Nanobody interface changes against a Closterium rhodanese domain

The target is a rhodanese domain-containing protein from an alga of the Closterium peracerosum-strigosum-littorale complex. The site combines one face of a helix with neighbouring strands and loops.

Target sequence: MASFATVPPSEAKTLLEASHTFLDVRTEEEFAKSHVAGAVNVAVMTGDPHKGASEKRSDFLDIVKSKFKPDTPLVVSCGAGRRAAVAATDLVEAGFTKVVSLEGGLKAWKGEGYALVE

Starting nanobody: QVQLQESGGGLVQAGGSLRLSCAASGTIFRYNLFGWYRQAPGKEREFVATIYSNGKASYADSVKGRFTISRDNAKNTVYLQMNSLKPEDTAVYYCAVLDFSNGARRYWGQGTQVTVSS

Predicted complex (target, then binder):
């Protein structure tokens, strides 16, 4: 019974300013072009699913566990939300207890006019 | 099991003020995010304001400067002070909490009607 909440950009913004770290699960190439300031990037897939064959990375959890404790509060995001749901599911099943996913991903974040950096 | 009870709604003339309260019953973990949301007839529910357990708050642009969210952690109660009310503020106002006890869980109140007459 793995569960995480999905939060709109407005709730995510409050959480990030208060307590949470942004975990960006897009590819390194996507992250390098633009991202939320202070976000940590750990790709959950081997590539962007929209640009070719892509598989879930077997080392995703090992990398995240090397950076964060299970009780570290995380906002998980990708471009539109699909990869973030995969990542958040893995994290809660692995014992992370304070995981939320950004509803609509960075597309929704941009739609609210919230800042991105390069 | 967390239950939320809104109060303080009613009919007020444009330019007036109302204070909404939302009291949580049951056990809430010390890390949580309260929010106020509203839904006008024929419209989707929209974000109004959020406040994290440490007091960090965010507001929708349409209410900034007029509405203030606050909380009393000892009472597990959140407030929405609504000043300079406009007819377009007319809506059912819902309280919600995202509680981080054993993962992120969201609870909603039943709503309280606010009607602003011109």
């Amino acid at each position: 019974m793995a569960s995480f909440a999905t939060v709109p950009p407005s709730e995510a913004k409050t959480l990030l300013e208060a307590s949470h770290t942004f975990l960006d699960v897009r590819t390194e190439e996507e992250f390098a072009k633009s991202h939320v300031a202070g976000a940590v990037n750990v790709a959950v897939m081997t590539g962007d699913p929209h640009k070719g064959a892509s598989e879930k990375r077997s080392d995703f959890l090992d990398i995240v566990k090397s950076k964060f404790k299970p009780d570290t509060p995380l906002v998980v995001s990708c471009g539109a939300g699909r990869r973030a749901a995969v990542a958040a599911t893995d994290l809660v099943e692995a014992g992370f207890t304070k995981v939320v996913s950004l509803e609509g991903g960075l597309k929704a974040w941009k739609g609210e006019g919230y800042a991105l950096v390069e | 099991q967390v239950q939320l009870q809104e109060s303080g709604g009613g009919l007020v003339q444009a330019g007036g003020s109302l204070r909404l309260s939302c009291a949580a019953s049951g056990t809430i973990f010390r890390y949580n995010l309260f929010g106020w949301y509203r839904q006008a007839p024929g419209k989707e529910r929209e974000f109004v304001a959020t406040i994290y357990s440490n007091g960090k708050a965010s507001y929708a642009d349409s209410v900034k400067g007029r509405f203030t969210i606050s909380r009393d952690n000892a009472k597990n109660t959140v407030y929405l002070q609504m000043n300079s009310l406009k007819p377009e503020d007319t809506a059912v106002y819902y309280c919600a909490v995202l509680d981080f006890s054993n993962g992120a869980r969201r609870y909603w109140g039943q709503g309280t009607q606010v009607t602003v007459s011109s």

Numbering is sequential along each chain, with no antibody scheme applied. Every structure and outcome here is a model prediction, not an experimental result.

At the start, the binder's Leu33, Tyr37, Phe47, Thr50, Tyr52, Lys56, Ser58 and Arg106 meet the target's helical face, from Ser10 to Ala18. Its CDR3 also reaches the strands at target Ala5 and Val100. All changes are in the binder, and each mutant is built on and compared with the baseline, the best design so far.

1. Changing arginine 106 to serine severely compromises predicted affinity. This CDR3 arginine forms a salt bridge with the target's Glu11, and the mutant has no reliable pose. Serine is short and uncharged, so losing that pairing is the likely cause.

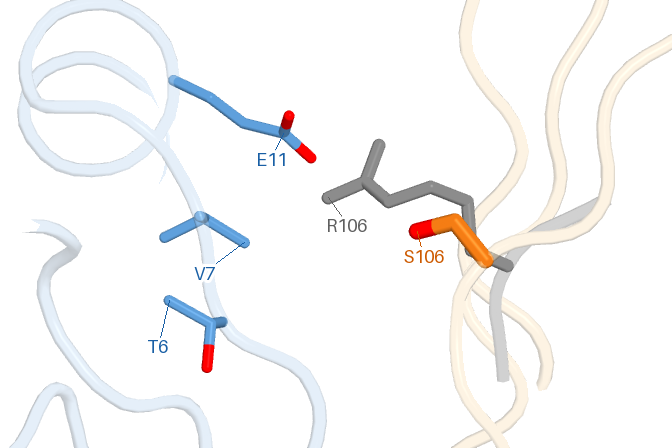
Arginine 106 to serine beside target Thr6, Val7 and Glu11, with the old side chain gray, the new one orange and target residues blue. Throughout, dashed lines are the polar contacts of just the one model drawn; some don't hold up in repeat predictions, and the text doesn't count them.

2. Phenylalanine 100 to histidine lands far below the baseline in predicted binding. The CDR3 phenyl ring rests against target Leu15, His20, Lys98 and Val100, whereas the histidine mutant cannot be placed with confidence. A smaller, more polar ring probably suits this largely greasy patch poorly.

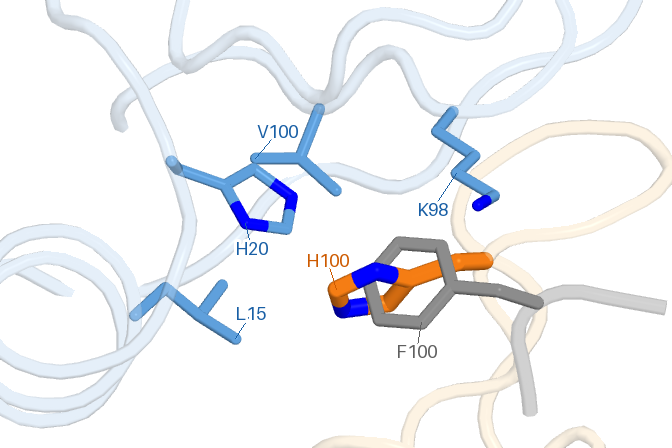
Phenylalanine 100 to histidine, overlaid on the baseline pose, with target Leu15, His20, Lys98 and Val100.

3. With phenylalanine 29 to arginine and phenylalanine 100 to serine, the nanobody is expected to be a much weaker binder. No dependable pose emerges. Binder Phe29, in CDR1, has no stable target contact, so removing the ring at 100 is the more obvious suspect, though the pair cannot be separated.

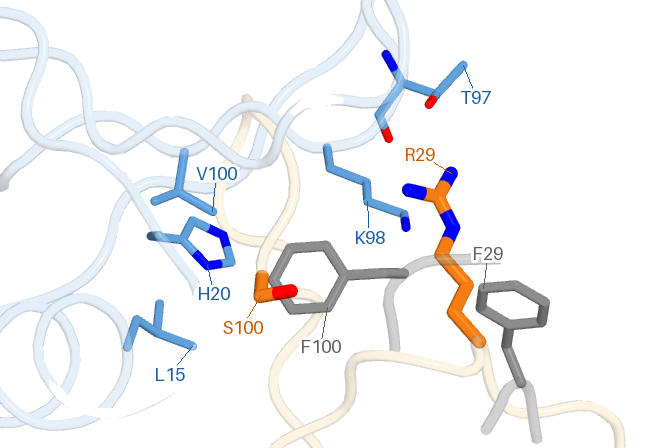
Phenylalanine 100 to serine and phenylalanine 29 to arginine, overlaid on the baseline pose, with target Leu15, His20, Lys98 and Val100.

4. Combining serine 58 to threonine with phenylalanine 100 to tryptophan makes the modelled interaction lose a great deal of strength. Binder Ser58 hydrogen bonds to target Thr14 in the baseline, and the mutant's placement is uncertain. Both replacements add bulk at existing contacts, so either could cause crowding.

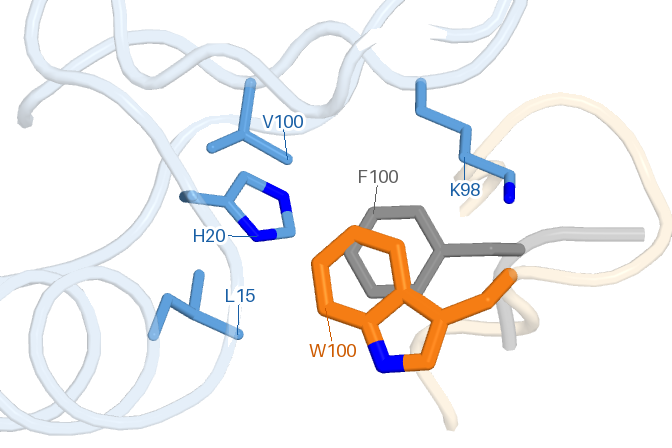
Phenylalanine 100 to tryptophan among target Leu15, His20, Lys98 and Val100.

5. The mutant carrying threonine 50 to glutamine and tyrosine 52 to aspartate ranks far lower for predicted binding. In CDR2, Thr50 hydrogen bonds to target Thr14, while Tyr52 covers target Leu15, Ala18 and Ser19 and hydrogen bonds to that serine. No convincing pose remains. Glutamine may be too long, or aspartate unwelcome on a partly nonpolar surface.

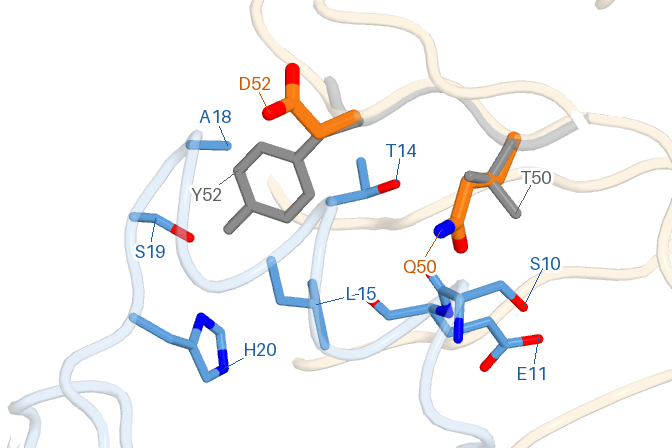
Tyrosine 52 to aspartate and threonine 50 to glutamine, overlaid on the baseline pose, with target Thr14, Leu15, Ala18 and Ser19.

6. Change tyrosine 52 to leucine and lysine 56 to glycine, and the nanobody is predicted to bind worse. Binder Lys56 lies against target Glu17 and Ala18, forming a salt bridge with the glutamate. Glycine cannot do this, and leucine lacks tyrosine's hydroxyl. With no trustworthy pose, the cost of each is unclear.

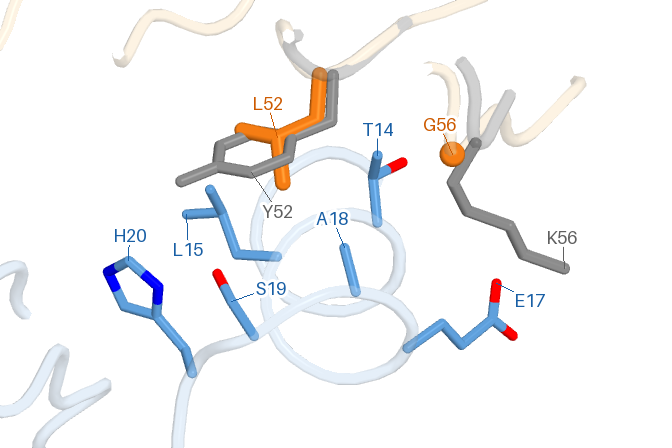
Tyrosine 52 to leucine and lysine 56 to glycine near target Leu15, Glu17, Ala18 and Ser19.

7. Tyrosine 52 to tryptophan plus leucine 98 to isoleucine sharply reduces computed affinity. Binder Leu98, in CDR3, only grazes target Ala5, Val7, Glu11, Leu15 and Val100. The mutant has no settled pose. The larger indole at 52 might not fit against the helix end, but the changes are tested together here.

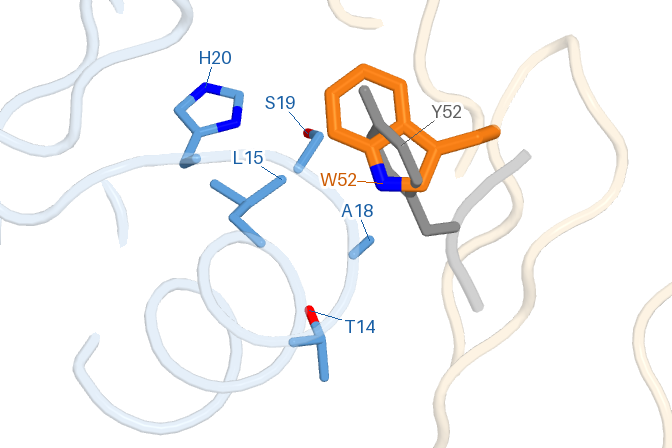
Tyrosine 52 to tryptophan beside target Thr14, Leu15, Ala18, Ser19 and His20.

8. Prediction places arginine 106 to leucine far below the baseline. Leucine has more bulk than serine but likewise cannot form the salt bridge with target Glu11, and the pose is again unreliable. Both results suggest that this position needs its positive charge.

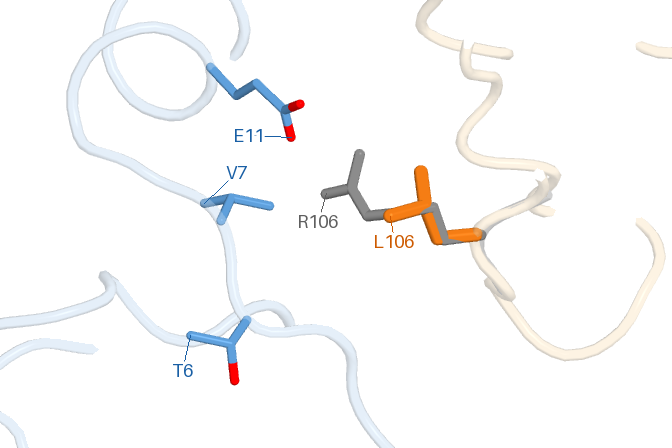
Arginine 106 to leucine, overlaid on the baseline pose, with target Thr6, Val7 and Glu11.

9. Serine 58 to histidine gives a much weaker binder in the model. The small CDR2 hydroxyl hydrogen bonds to target Thr14, while the mutant finds no convincing position. Histidine can hydrogen bond too, but its ring probably needs more room than the helix leaves.

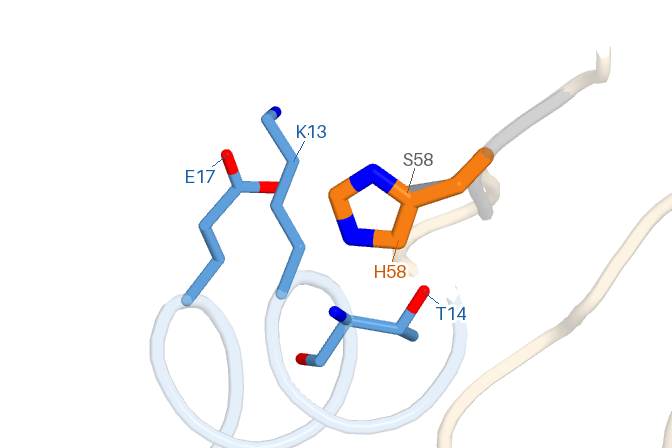
Serine 58 to histidine, overlaid on the baseline pose, with target Lys13, Thr14 and Glu17.

10. With leucine 98 to isoleucine alone, the predicted interaction gains strength. Isoleucine packs against target Ala5, which leucine only brushed, perhaps because it branches closer to the backbone. Binder Phe47 gains contact with target Pro8 and Glu11, and binder Ser58 with target Ser10. In exchange, target Thr14 loses its packing with binder Leu33 and its hydrogen bond with binder Thr50. This becomes the baseline, and it points to tryptophan as the trouble in mutant 7.

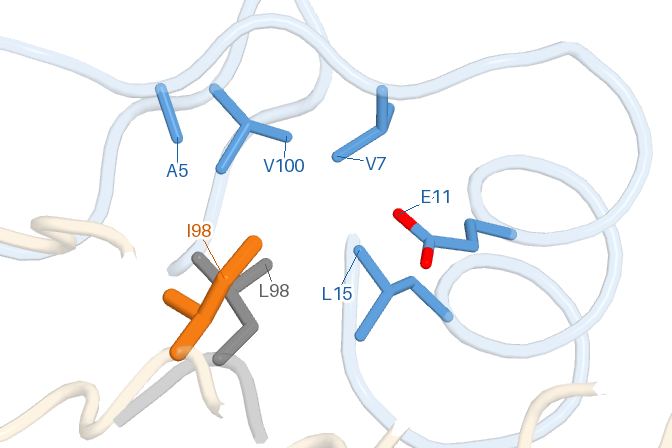
Leucine 98 to isoleucine among target Ala5, Val7, Glu11, Leu15 and Val100.

11. Against the new baseline, phenylalanine 100 to aspartate with arginine 106 to asparagine ranks far lower for computed binding. Binder Arg106 now hydrogen bonds to the backbone of target Thr6 as well as pairing with target Glu11. The mutant gives up both that charge and the phenyl ring, and has no credible pose. Either loss could be enough.

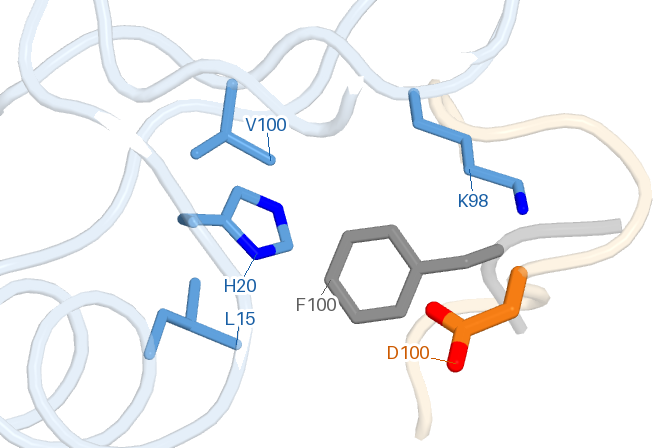
Phenylalanine 100 to aspartate, overlaid on the baseline pose, with target Leu15, His20, Lys98 and Val100.

12. If threonine 50 goes to lysine and lysine 56 to threonine, expected binding is much worse. In this baseline, binder Thr50 sits against target Glu11 and binder Lys56 against target Glu17. The mutant cannot be placed reliably. Lysine at 50 may be too long despite its complementary charge, and threonine at 56 may be too short.

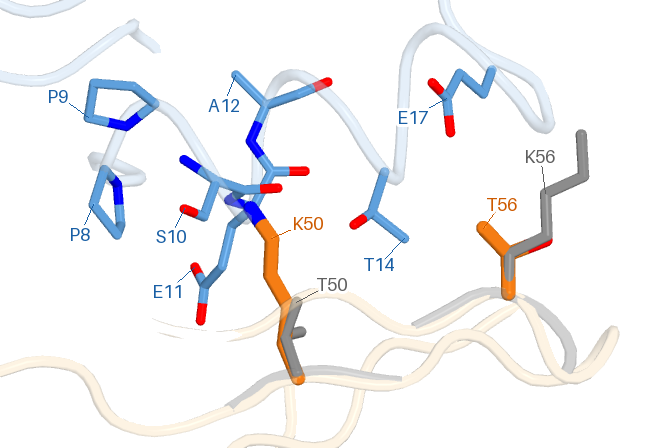
Threonine 50 to lysine and lysine 56 to threonine, overlaid on the baseline pose, with target Ser10, Glu11, Thr14 and Glu17.

13. Lysine 56 to glycine by itself badly compromises predicted affinity. The side chain lying against target Glu17 disappears, and the pose becomes doubtful. Lysine's reach and charge probably matter beside this acid, although glycine could also loosen CDR2.

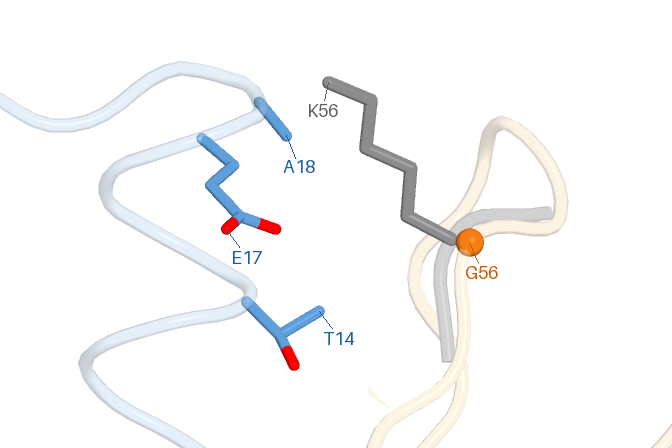
Lysine 56 to glycine, overlaid on the baseline pose, with target Thr14, Glu17 and Ala18.

14. Phenylalanine 100 to arginine comes out far below the baseline in modelled binding. No dependable pose replaces the ring's packing on target Leu15, His20, Lys98 and Val100. A flexible cation is presumably a poor match for nonpolar side chains with a lysine next door.

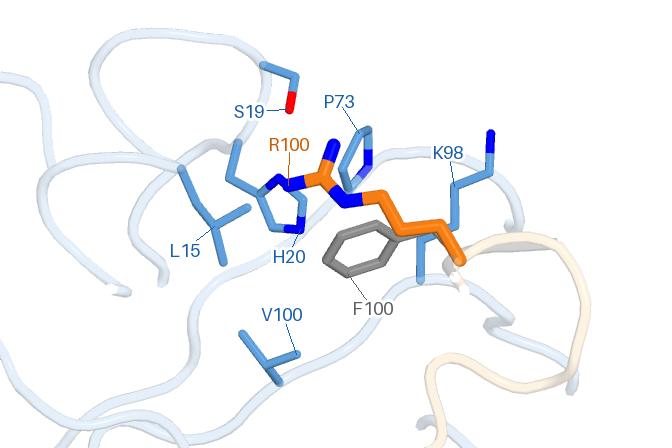
Phenylalanine 100 to arginine, overlaid on the baseline pose, with target Leu15, His20, Lys98 and Val100.

15. Phenylalanine 100 to tyrosine is predicted to be a far weaker binder. Tyrosine keeps the packing on target His20, Lys98 and Val100 and hydrogen bonds to the histidine, but loses target Leu15. Elsewhere, the binder picks up contacts with target Ser3, Ala18 and His20, while its Phe47 leaves target Pro8 and its Ser58 leaves target Ser10. Accommodating the hydroxyl may shift the whole binder, though the contacts do not fully explain so large a drop.

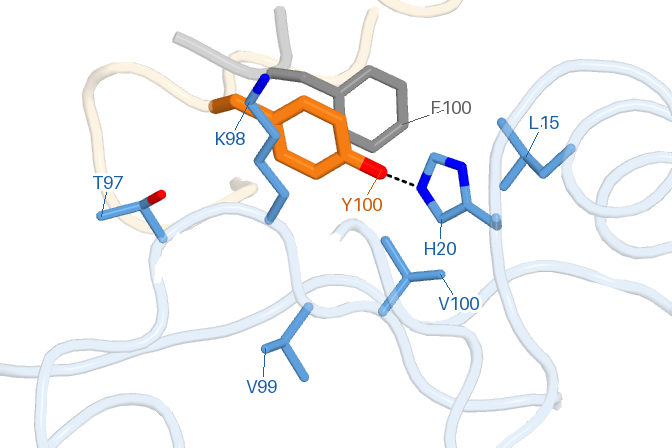
Phenylalanine 100 to tyrosine among target Leu15, His20, Lys98 and Val100.

16. With phenylalanine 100 to tryptophan alone, the computed interaction loses much of its strength. The baseline's ring packing gives way to an uncertain pose. Tryptophan is aromatic and largely hydrophobic, so the patch around target Leu15 and Val100 seems to select for size and shape too.

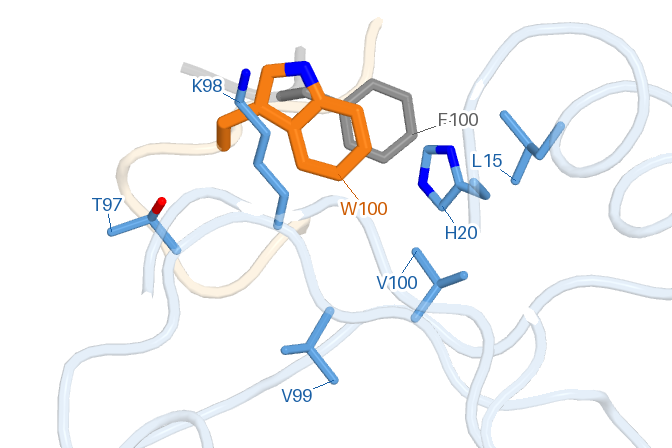
Phenylalanine 100 to tryptophan beside target Leu15, His20, Lys98 and Val100.

17. Tyrosine 52 to alanine with alanine 104 to serine ranks higher for predicted binding. In CDR3, Ser104 keeps alanine's backbone hydrogen bond with target Ala5 and trades packing on target Lys98 for hydrogen bonds to the backbone of target Thr97 and Val99. Binder Ala52 gives up tyrosine's packing and hydrogen bond, only skimming target Thr14 and Ala18, while binder Asn54 settles against that alanine. The new hydroxyl, the extra room in CDR2 or both may help. Both changes enter the baseline.

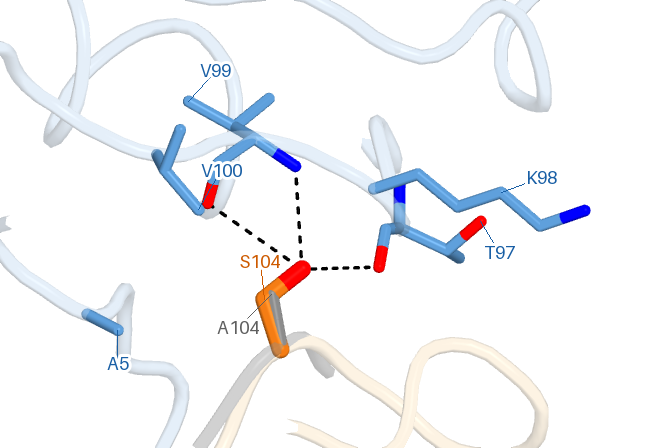
Alanine 104 to serine beside target Ala5, Thr97, Lys98 and Val99.

18. Change tyrosine 31 to aspartate and asparagine 102 to glycine, and the model expects better binding. In CDR1, tyrosine hardly reaches target Lys98, whereas aspartate forms a salt bridge with it. Binder Asn102 has no lasting contact, but glycine makes a backbone hydrogen bond with target Ser3. Binder Gly103 and Ser104 add backbone bonds with target Val99 and Ser3, respectively, while some packing on target Pro8 and Glu11 is lost. Charge pairing and a more pliable CDR3 are both plausible causes, and both changes are kept.

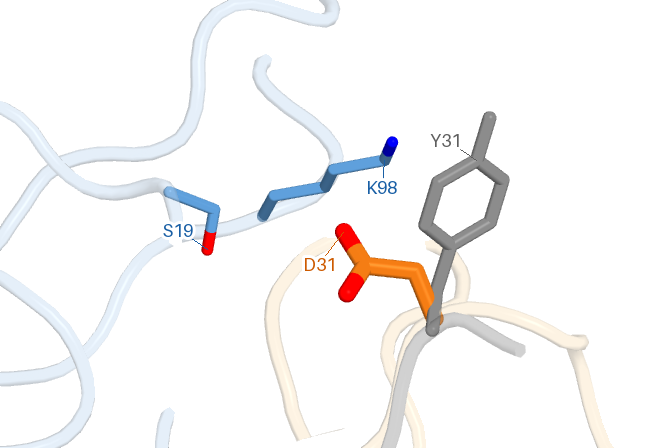
Tyrosine 31 to aspartate near target Ser19 and Lys98.

19. Aspartate 99 to leucine boosts predicted affinity. Neither side chain at this CDR3 position makes steady contact with the target, so direct contacts do not explain the gain. Binder Ser101 acquires a backbone hydrogen bond with target Thr97, while binder Ile98 stops packing on target Ala5. The change may act by reshaping the loop, and it is carried forward.

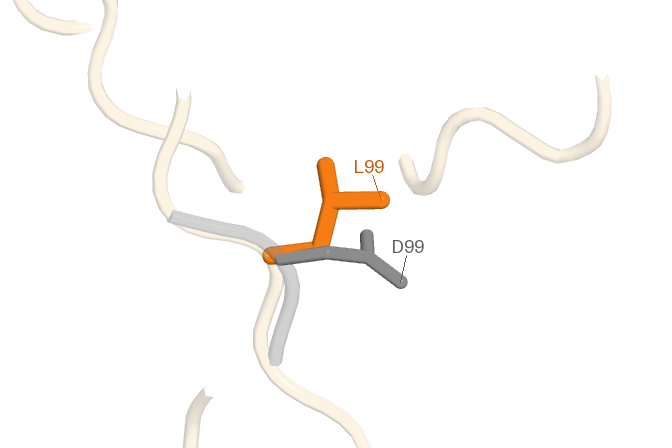
Aspartate 99 to leucine, with no target residue close enough to be drawn.

The best design overall is mutant 19, carrying Asp31, Ala52, Ile98, Leu99, Gly102 and Ser104. It is predicted to bind far better than the starting nanobody, with a confidently modelled interface.

Final sequence: QVQLQESGGGLVQAGGSLRLSCAASGTIFRDNLFGWYRQAPGKEREFVATIASNGKASYADSVKGRFTISRDNAKNTVYLQMNSLKPEDTAVYYCAVILFSGGSRRYWGQGTQVTVSS

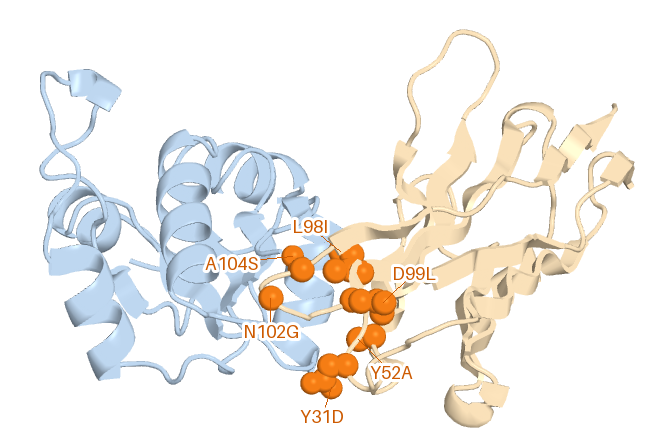
The final complex, with the target pale blue, the binder pale orange and side chains that differ from the start as orange spheres.

The predictions favor phenylalanine at binder position 100, against target Leu15, His20, Lys98 and Val100. They also favor complementary charges: binder Arg106 at target Glu11, binder Lys56 beside target Glu17 and, with less certainty because it arrived in a pair, binder Asp31 at target Lys98. Along the target helix, binder Leu33 and Phe47 supply packing, Tyr37 a hydrogen bond, and Thr50 and Ser58 compact polar side chains.

In CDR3, the favored design has small residues from Ser101 to Ser104, which hydrogen bond to the target backbone at Ser3 to Ala5, Thr97 and Val99. Binder Ile98 and Leu99 each improve predicted binding, possibly through loop shape. Binder position 52 accepts alanine, at least alongside Ser104.

The predictions argue against replacing binder Phe100, even with another aromatic, against stripping the long basic side chains from positions 56 and 106, and against adding bulk at 58 or, less certainly, at 50 and 52.